Engineer: The target is a T9SS type A sorting domain-containing protein from Bacteroidota: MYLDKESCHIHFGLGARQIQLYNLQGKVIREWLVPQGCIFMDVSLKNLPTGIYLFRVTENQGVKGMRVVKI

The starting nanobody, numbered sequentially like the target, is: EVQLVESGGGVVQPGGSLRLSCVASRILSDDSIMAWYRQTPGNQRDWLATIVSPDNPYYADSVKGRFTVSRDNAKNTVYLQMNSLRPEDTALYYCRDLGYNYWGQGTLVTVSS

Backbone model:
Amino acid sequence: MYLDKESCHIHFGLGARQIQLYNLQGKVIREWLVPQGCIFMDVSLKNLPTGIYLFRVTENQGVKGMRVVKI
Amino acid sequence: EVQLVESGGGVVQPGGSLRLSCVASRILSDDSIMAWYRQTPGNQRDWLATIVSPDNPYYADSVKGRFTVSRDNAKNTVYLQMNSLRPEDTALYYCRDLGYNYWGQGTLVTVSS
Repeated sequence: MYLDKESCHIHFGLGARQIQLYNLQGKVIREWLVPQGCIFMDVSLKNLPTGIYLFRVTENQGVKGMRVVKI
Repeated sequence: EVQLVESGGGVVQPGGSLRLSCVASRILSDDSIMAWYRQTPGNQRDWLATIVSPDNPYYADSVKGRFTVSRDNAKNTVYLQMNSLRPEDTALYYCRDLGYNYWGQGTLVTVSS
């Protein structure tokens, strides 16, 4: 996973269904559906204030991973 | 499924201190992101603190300098040290696992003379 100005390139394994971006208070700020068979995506972080955010990648009934991102 | 059990609440005088504990049913790792909230009757839960890793705590302005979040992964426990308590800190305190979005049942803190 890397950050390029106003976007983030996220790698994940097969089976991912959703990506959510949270703030530190646990509020969902943005979310994206993952197309079936997709193992990576570019997602937009445009217009977000400077700060600490959390990505959560989920599959059908579980969490695949979480990562901290500083913008 | 993650179960979280808060403890350490009680009655304390203004200016006093309490340490809350939140014991998780699963192993906490460096990837575990844990948070504390509180709630008064008729209001939404207020965020207090998030600990992203053992060395990366973050606080709401209302408690910064008075409250400290920490954790001990060996004990699967997250702590909230509350100092200089005030009557307005009276609330039901909850911990939350942000990754799994699970909440504990809460522990009551009452600050009164």

Analyst: However plausible, the structures and binding effects here are only predictions, not measurements.

Engineer: The starting nanobody is our template. If we change its aspartate 31 to valine and glycine 99 to phenylalanine, would binding suffer?

Analyst: No, it is predicted to hold about steady, so the template stays. In CDR3, Phe99 keeps glycine's backbone hydrogen bond to target Arg56 and adds contact with target Val63, Gly65 and Met66, without evident benefit. Position 31, in CDR1, makes no lasting contact either way.

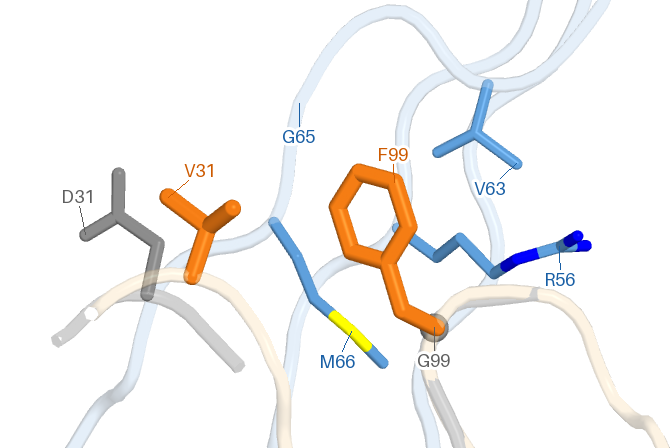
Glycine 99 to phenylalanine and aspartate 31 to valine near target Arg56, Val63 and Met66, with old side chains gray, new ones orange and target residues blue. Here and below, any dashes link polar atoms that lie close in one sampled model; the text goes by what most predictions agree on, which may be fewer bonds.

Engineer: Do valine 52 to isoleucine, tyrosine 58 to aspartate and tyrosine 100 to phenylalanine render the binder less effective?

Analyst: Yes, predicted binding is weaker, and the placement uncertain. In the template's CDR2, Val52 touches target Val68 and Tyr58 covers target Leu24 and Ile52, while CDR3's Tyr100 only grazes target Arg56. Aspartate probably suits that hydrophobic pair poorly, though any of the replacements could contribute.

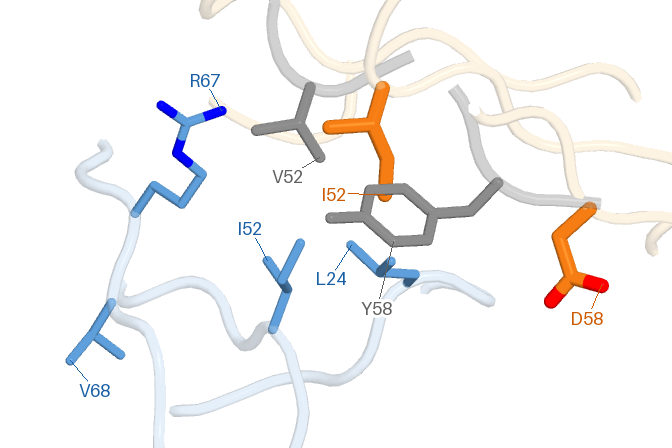
Valine 52 to isoleucine and tyrosine 58 to aspartate near target Leu24, Ile52 and Val68.

Engineer: Do isoleucine 33 to tyrosine and arginine 96 to glutamine do anything to binding?

Analyst: Yes, they greatly weaken it in the prediction, leaving no reliable arrangement. The template's Ile33, in CDR1, meets target Leu54, and Arg96, in CDR3, rests against target Gly26. Tyrosine may be too bulky, or glutamine too short.

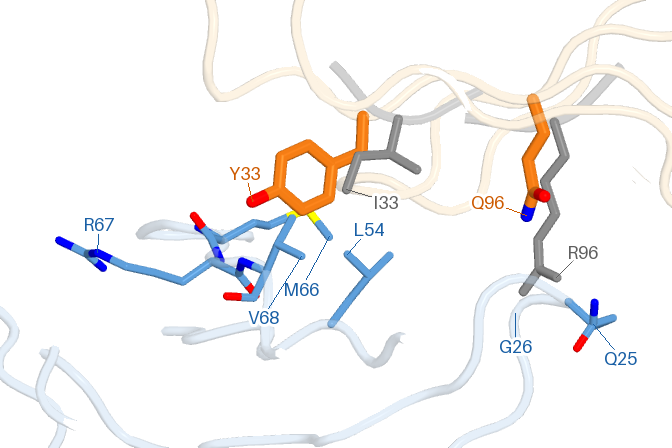
Isoleucine 33 to tyrosine and arginine 96 to glutamine near target Gly26 and Leu54.

Engineer: With threonine 50 to glutamate, arginine 96 to threonine and glycine 99 to tyrosine, would binding suffer?

Analyst: Yes, it is predicted to suffer badly, with no dependable fit. The template's Thr50, in CDR2, hydrogen-bonds to the backbone of target Leu24, and a longer, charged glutamate may not fit there. The contacts with target Gly26 and Arg56 are also at stake.

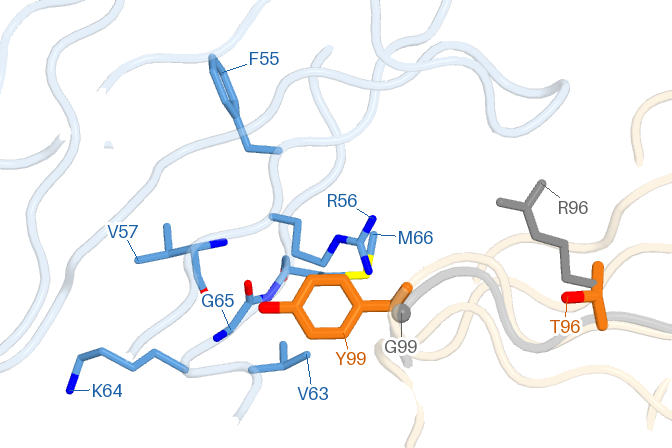
Glycine 99 to tyrosine and arginine 96 to threonine, overlaid on the template's pose, near target Arg56 and Val63.

Engineer: Do isoleucine 33 to glycine, tyrosine 58 to tryptophan and glycine 99 to arginine make the binder less effective?

Analyst: Yes, far less by prediction, and its position is unresolved. Glycine offers target Leu54 no side chain, tryptophan may crowd target Leu24 and Ile52, and arginine brings like charge toward target Arg56. This trial cannot separate those possibilities.

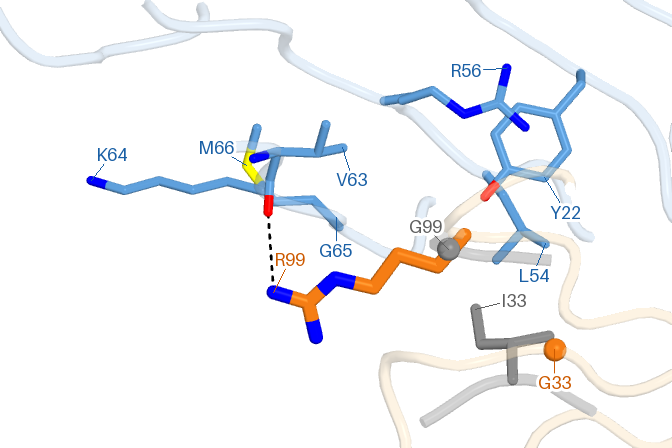
Glycine 99 to arginine and isoleucine 33 to glycine near target Leu54 and Arg56.

Engineer: Do aspartate 31 to valine, leucine 98 to isoleucine and glycine 99 to phenylalanine affect binding at all?

Analyst: Yes, they strengthen predicted binding, and this becomes the template. Ile98 keeps leucine's contact with target Gly26 and adds target Tyr22. Phe99 lies against target Tyr22, Leu54, Arg56, Val63 and Gly65, retaining the backbone bond, while Val31 brushes the last two.

Only Ile98 distinguishes this from the first trial, so it makes the difference in this combination. Branching nearer the backbone may help CDR3 seat its phenyl ring on the target's strands.

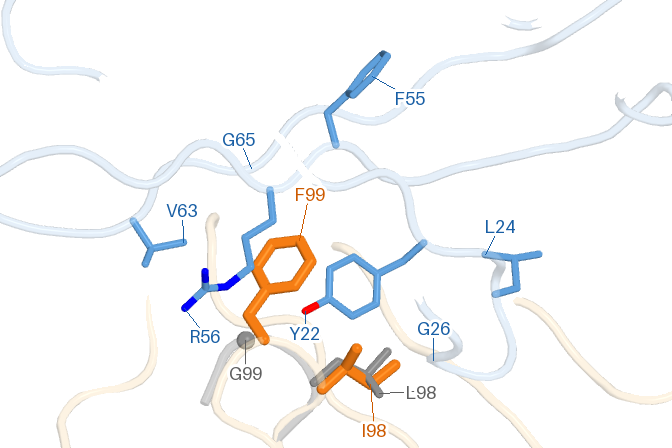
Glycine 99 to phenylalanine and leucine 98 to isoleucine near target Tyr22, Gly26 and Arg56, with the old binder overlaid on the new pose.

Engineer: If we change valine 31 to aspartate, threonine 50 to tyrosine and tyrosine 58 to glutamate, would binding suffer?

Analyst: Yes, heavily, in a prediction with no trustworthy placement. The template's Val31 makes only glancing contact, but Thr50 and Tyr58 both engage target Leu24. A bulky ring at 50 and a charge at 58 could each disrupt that hold.

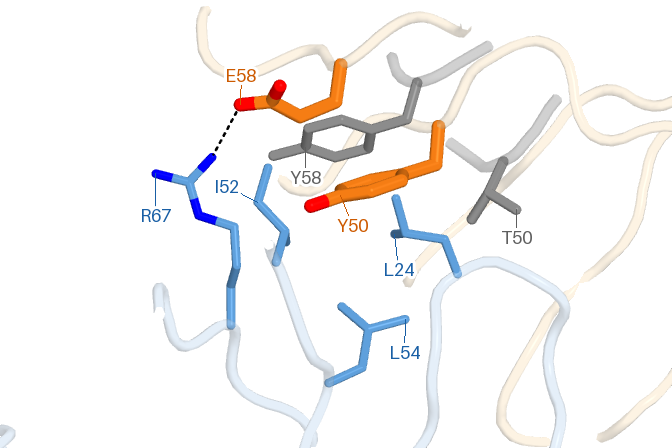
Tyrosine 58 to glutamate and threonine 50 to tyrosine near target Leu24 and Ile52.

Engineer: Do isoleucine 98 to threonine and phenylalanine 99 to tyrosine leave the binder less effective?

Analyst: Yes, predicted binding is much weaker, and the fit unclear. Both template residues touch target Tyr22. Threonine keeps the branching but loses hydrophobic surface, while tyrosine adds a hydroxyl that may lack a partner there.

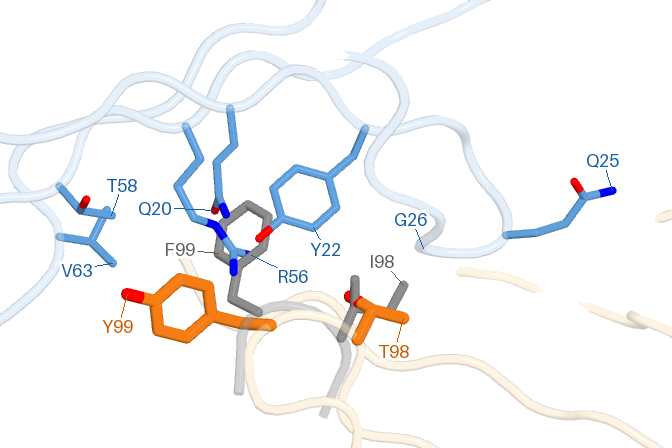
Phenylalanine 99 to tyrosine and isoleucine 98 to threonine near target Tyr22, Gly26 and Arg56.

Engineer: Do tyrosine 58 to glutamate and phenylalanine 99 to tyrosine do anything to binding?

Analyst: Yes, they sharply weaken computed binding, and no convincing complex emerges. Keeping Ile98 is not enough. Still, the hydroxyl at 99 cannot take all the blame, since the ring covering target Leu24 and Ile52 also disappears.

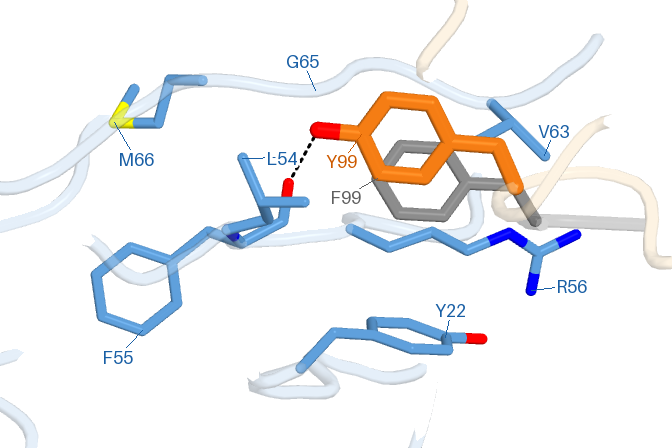
Phenylalanine 99 to tyrosine near target Tyr22, Leu54 and Arg56.

Engineer: With valine 31 to histidine and isoleucine 33 to proline, would binding suffer?

Analyst: No, it is predicted to improve, and this becomes the template. Where valine skimmed target Val63 and Gly65, His31 rests against target Lys64. Pro33 preserves isoleucine's contact with target Leu54, and the binder's Tyr58 gains a hydrogen bond to target Arg67. Proline may stiffen CDR1 while histidine extends its reach, but neither earns the credit alone.

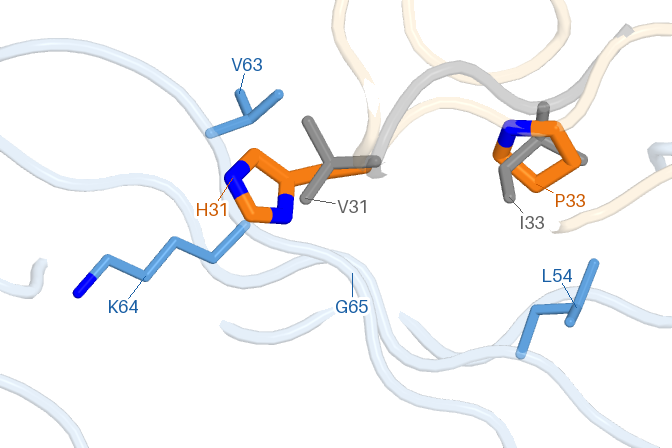
Valine 31 to histidine and isoleucine 33 to proline near target Leu54 and Lys64.

Engineer: Do threonine 50 to aspartate, asparagine 56 to leucine and phenylalanine 99 to leucine render the binder less effective?

Analyst: Yes, much less in the model, with its placement in doubt. The template's Asn56, in CDR2, hardly reaches target Arg67, so the others are likelier causes. Aspartate puts charge beside target Leu24's backbone, and leucine lacks the flat ring spanning target Tyr22, Leu54, Phe55, Arg56 and Gly65.

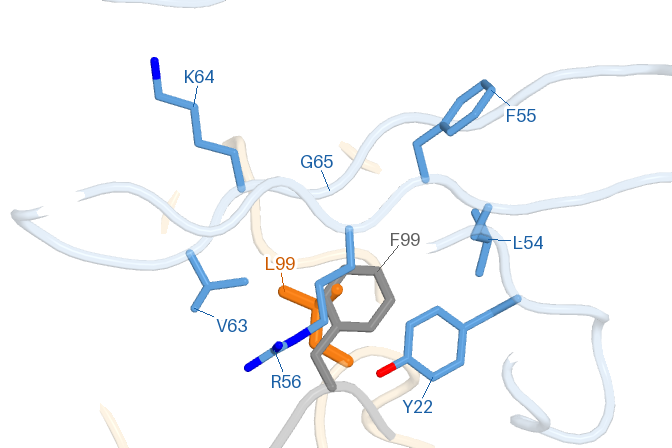
Phenylalanine 99 to leucine near target Tyr22, Leu54 and Phe55.

Engineer: Do threonine 50 to arginine and phenylalanine 99 to tyrosine change binding at all?

Analyst: Yes, predicted binding falls steeply, with no settled orientation. Arginine may be too long to reproduce threonine's bond to target Leu24. Tyrosine at 99 again accompanies a loss, though always alongside another replacement.

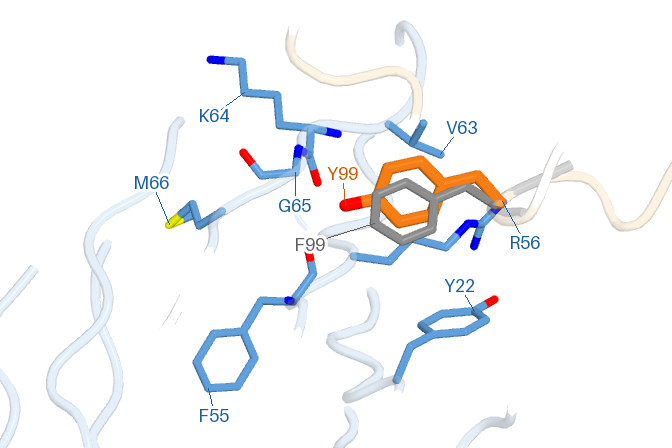
Phenylalanine 99 to tyrosine, overlaid on the template's pose, near target Tyr22, Phe55 and Arg56.

Engineer: If we change valine 52 to glycine and phenylalanine 99 to methionine, would binding suffer?

Analyst: Yes, severely by prediction, and the arrangement is uncertain. In this template, Val52 and Phe99 both touch target Leu54. Glycine removes one side chain, and flexible methionine may substitute poorly for the other's rigid ring.

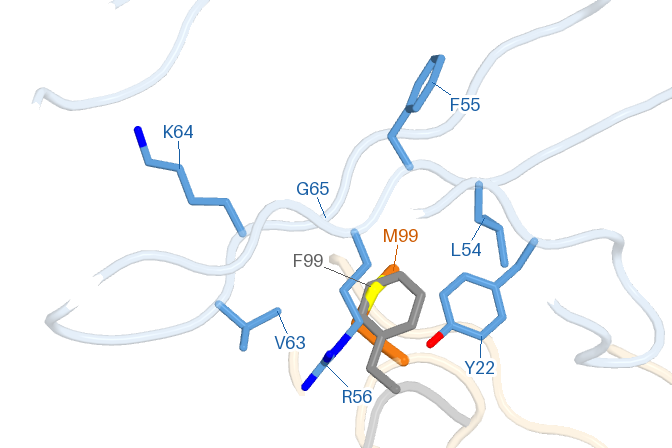
Phenylalanine 99 to methionine near target Tyr22, Leu54 and Arg56.

Engineer: Do tyrosine 58 to serine, phenylalanine 99 to isoleucine and tyrosine 100 to phenylalanine make the binder less effective?

Analyst: Yes, predicted binding is far weaker. Ser58 merely grazes target Leu24, losing target Ile52 and Arg67. Ile99 keeps the backbone bond but otherwise meets only target Gly65, while Phe100 retains tyrosine's contact with target Val63.

The binder's Ile98 picks up target Leu54, but His31 loses target Lys64 and framework Trp47 no longer nestles against target Leu24. The rings at 58 and 99 seem to support the wider interface.

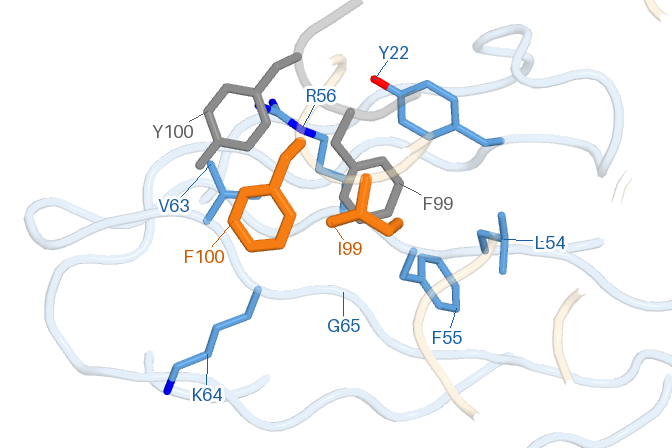
Phenylalanine 99 to isoleucine and tyrosine 100 to phenylalanine near target Arg56, Val63 and Gly65.

Engineer: Do histidine 31 to glutamate, isoleucine 98 to leucine and phenylalanine 99 to leucine do anything to binding?

Analyst: Yes, they greatly weaken modelled binding. Glu31 loses target Lys64 despite their opposite charges, just skimming target Gly65 and Met66. Leu98 keeps target Tyr22, loses Gly26 and gains a backbone bond to Arg56. Leu99 retains its backbone bond but slides from target Tyr22, Leu54 and Phe55 toward Val63 and Lys64.

The binder's Thr50 gains contact with target Leu24, but Trp47 lets go of it and Tyr58 loses its hydrogen bond, suggesting the whole nanobody shifts.

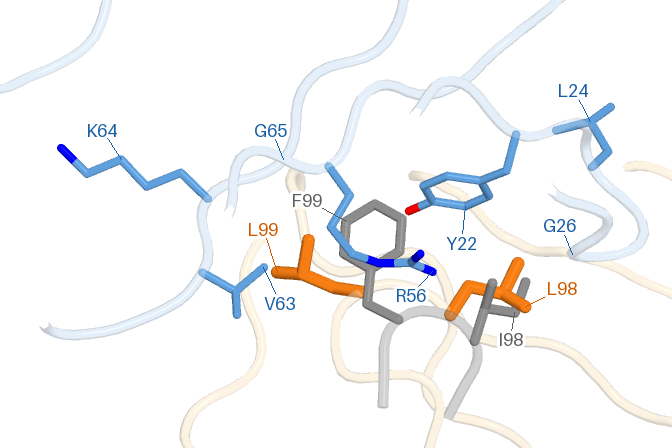
Phenylalanine 99 to leucine and isoleucine 98 to leucine near target Tyr22, Gly26 and Arg56.

Engineer: With tyrosine 58 to glutamine and arginine 96 to aspartate, would binding suffer?

Analyst: Yes, a large loss is predicted, without a reliable structure. Glutamine can hydrogen-bond but lacks the ring that covers target Leu24 and Ile52. Short, acidic aspartate is unlikely to reproduce the bond that Arg96 now donates to target Gly26's backbone.

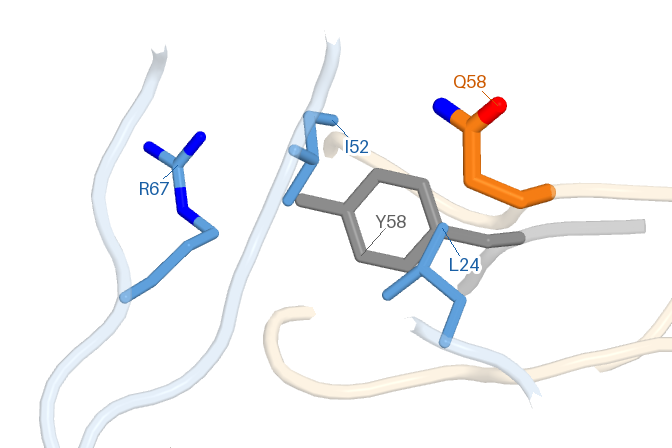
Tyrosine 58 to glutamine near target Leu24, Ile52 and Arg67.

Engineer: Do asparagine 56 to leucine and tyrosine 58 to valine render the binder less effective?

Analyst: Yes, it is predicted to be less effective. Leu56 trades a faint touch on target Arg67 for contact with target Val68. Val58 keeps target Leu24 but loses Ile52 and Arg67, suggesting that hydrophobicity without tyrosine's reach is insufficient. The binder's Val52 and Phe99 gain target Met66, but Phe99 loses target Phe55 and Gly65, and His31 loses target Lys64.

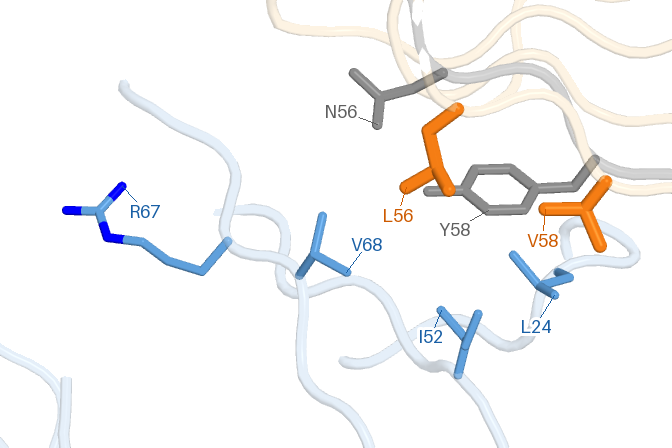
Tyrosine 58 to valine and asparagine 56 to leucine near target Leu24, Arg67 and Val68.

Engineer: Do threonine 50 to phenylalanine and tyrosine 58 to leucine affect binding at all?

Analyst: Yes, they weaken predicted binding greatly, leaving the placement unresolved. Each removes a hydroxyl, from residues that hydrogen-bond to target Leu24 and Arg67 respectively. Phenylalanine may also crowd the target's loop.

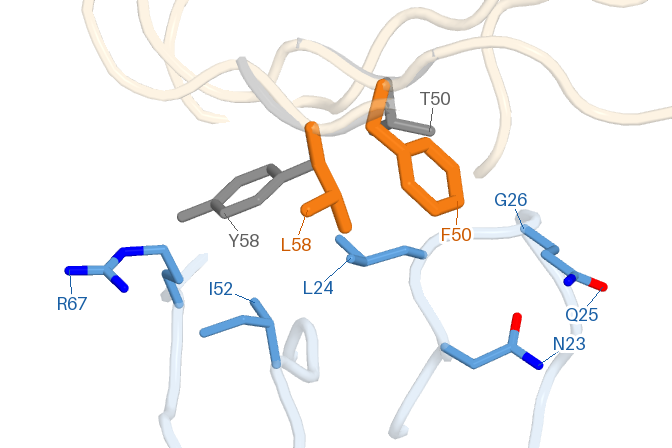
Tyrosine 58 to leucine and threonine 50 to phenylalanine, overlaid on the template's pose, near target Leu24, Ile52 and Arg67.

Engineer: Which design comes out best overall?

Analyst: The template carrying His31, Pro33, Ile98 and Phe99. It is predicted to bind far better than the start, with a confidently modelled interface: EVQLVESGGGVVQPGGSLRLSCVASRILSDHSPMAWYRQTPGNQRDWLATIVSPDNPYYADSVKGRFTVSRDNAKNTVYLQMNSLRPEDTALYYCRDIFYNYWGQGTLVTVSS

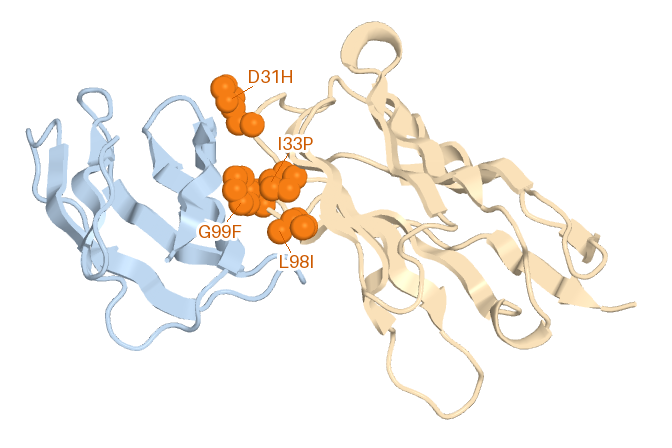
The final complex, with the target pale blue, the binder pale orange and side chains that differ from the start as orange spheres.

Engineer: What does this target want from a binder?

Analyst: The predictions favor holding two neighboring surfaces. On the target's strands, they favor hydrophobic shapes: phenylalanine at binder position 99, spanning target Tyr22, Leu54 and Phe55 with a backbone bond to Arg56, supported by isoleucine at 98. The binder's compact Pro33 and Val52 meet target Leu54, while His31 reaches target Lys64 and Tyr100 meets target Val63.

At the target's Leu24 to Gly26 loop, they favor hydrogen bonds to its backbone from the binder's Tyr37, Trp47, small polar Thr50 and long Arg96. Tyrosine at 58 bridges both surfaces, its ring against target Leu24 and Ile52 and its hydroxyl available to Arg67.

They disfavor bulk or charge at 50, shortening Arg96, glycine at 33 or 52, and the alternatives tried for Tyr58 and Phe99, even other aromatics. Those replacements all come in combinations, so each individual preference remains an inference.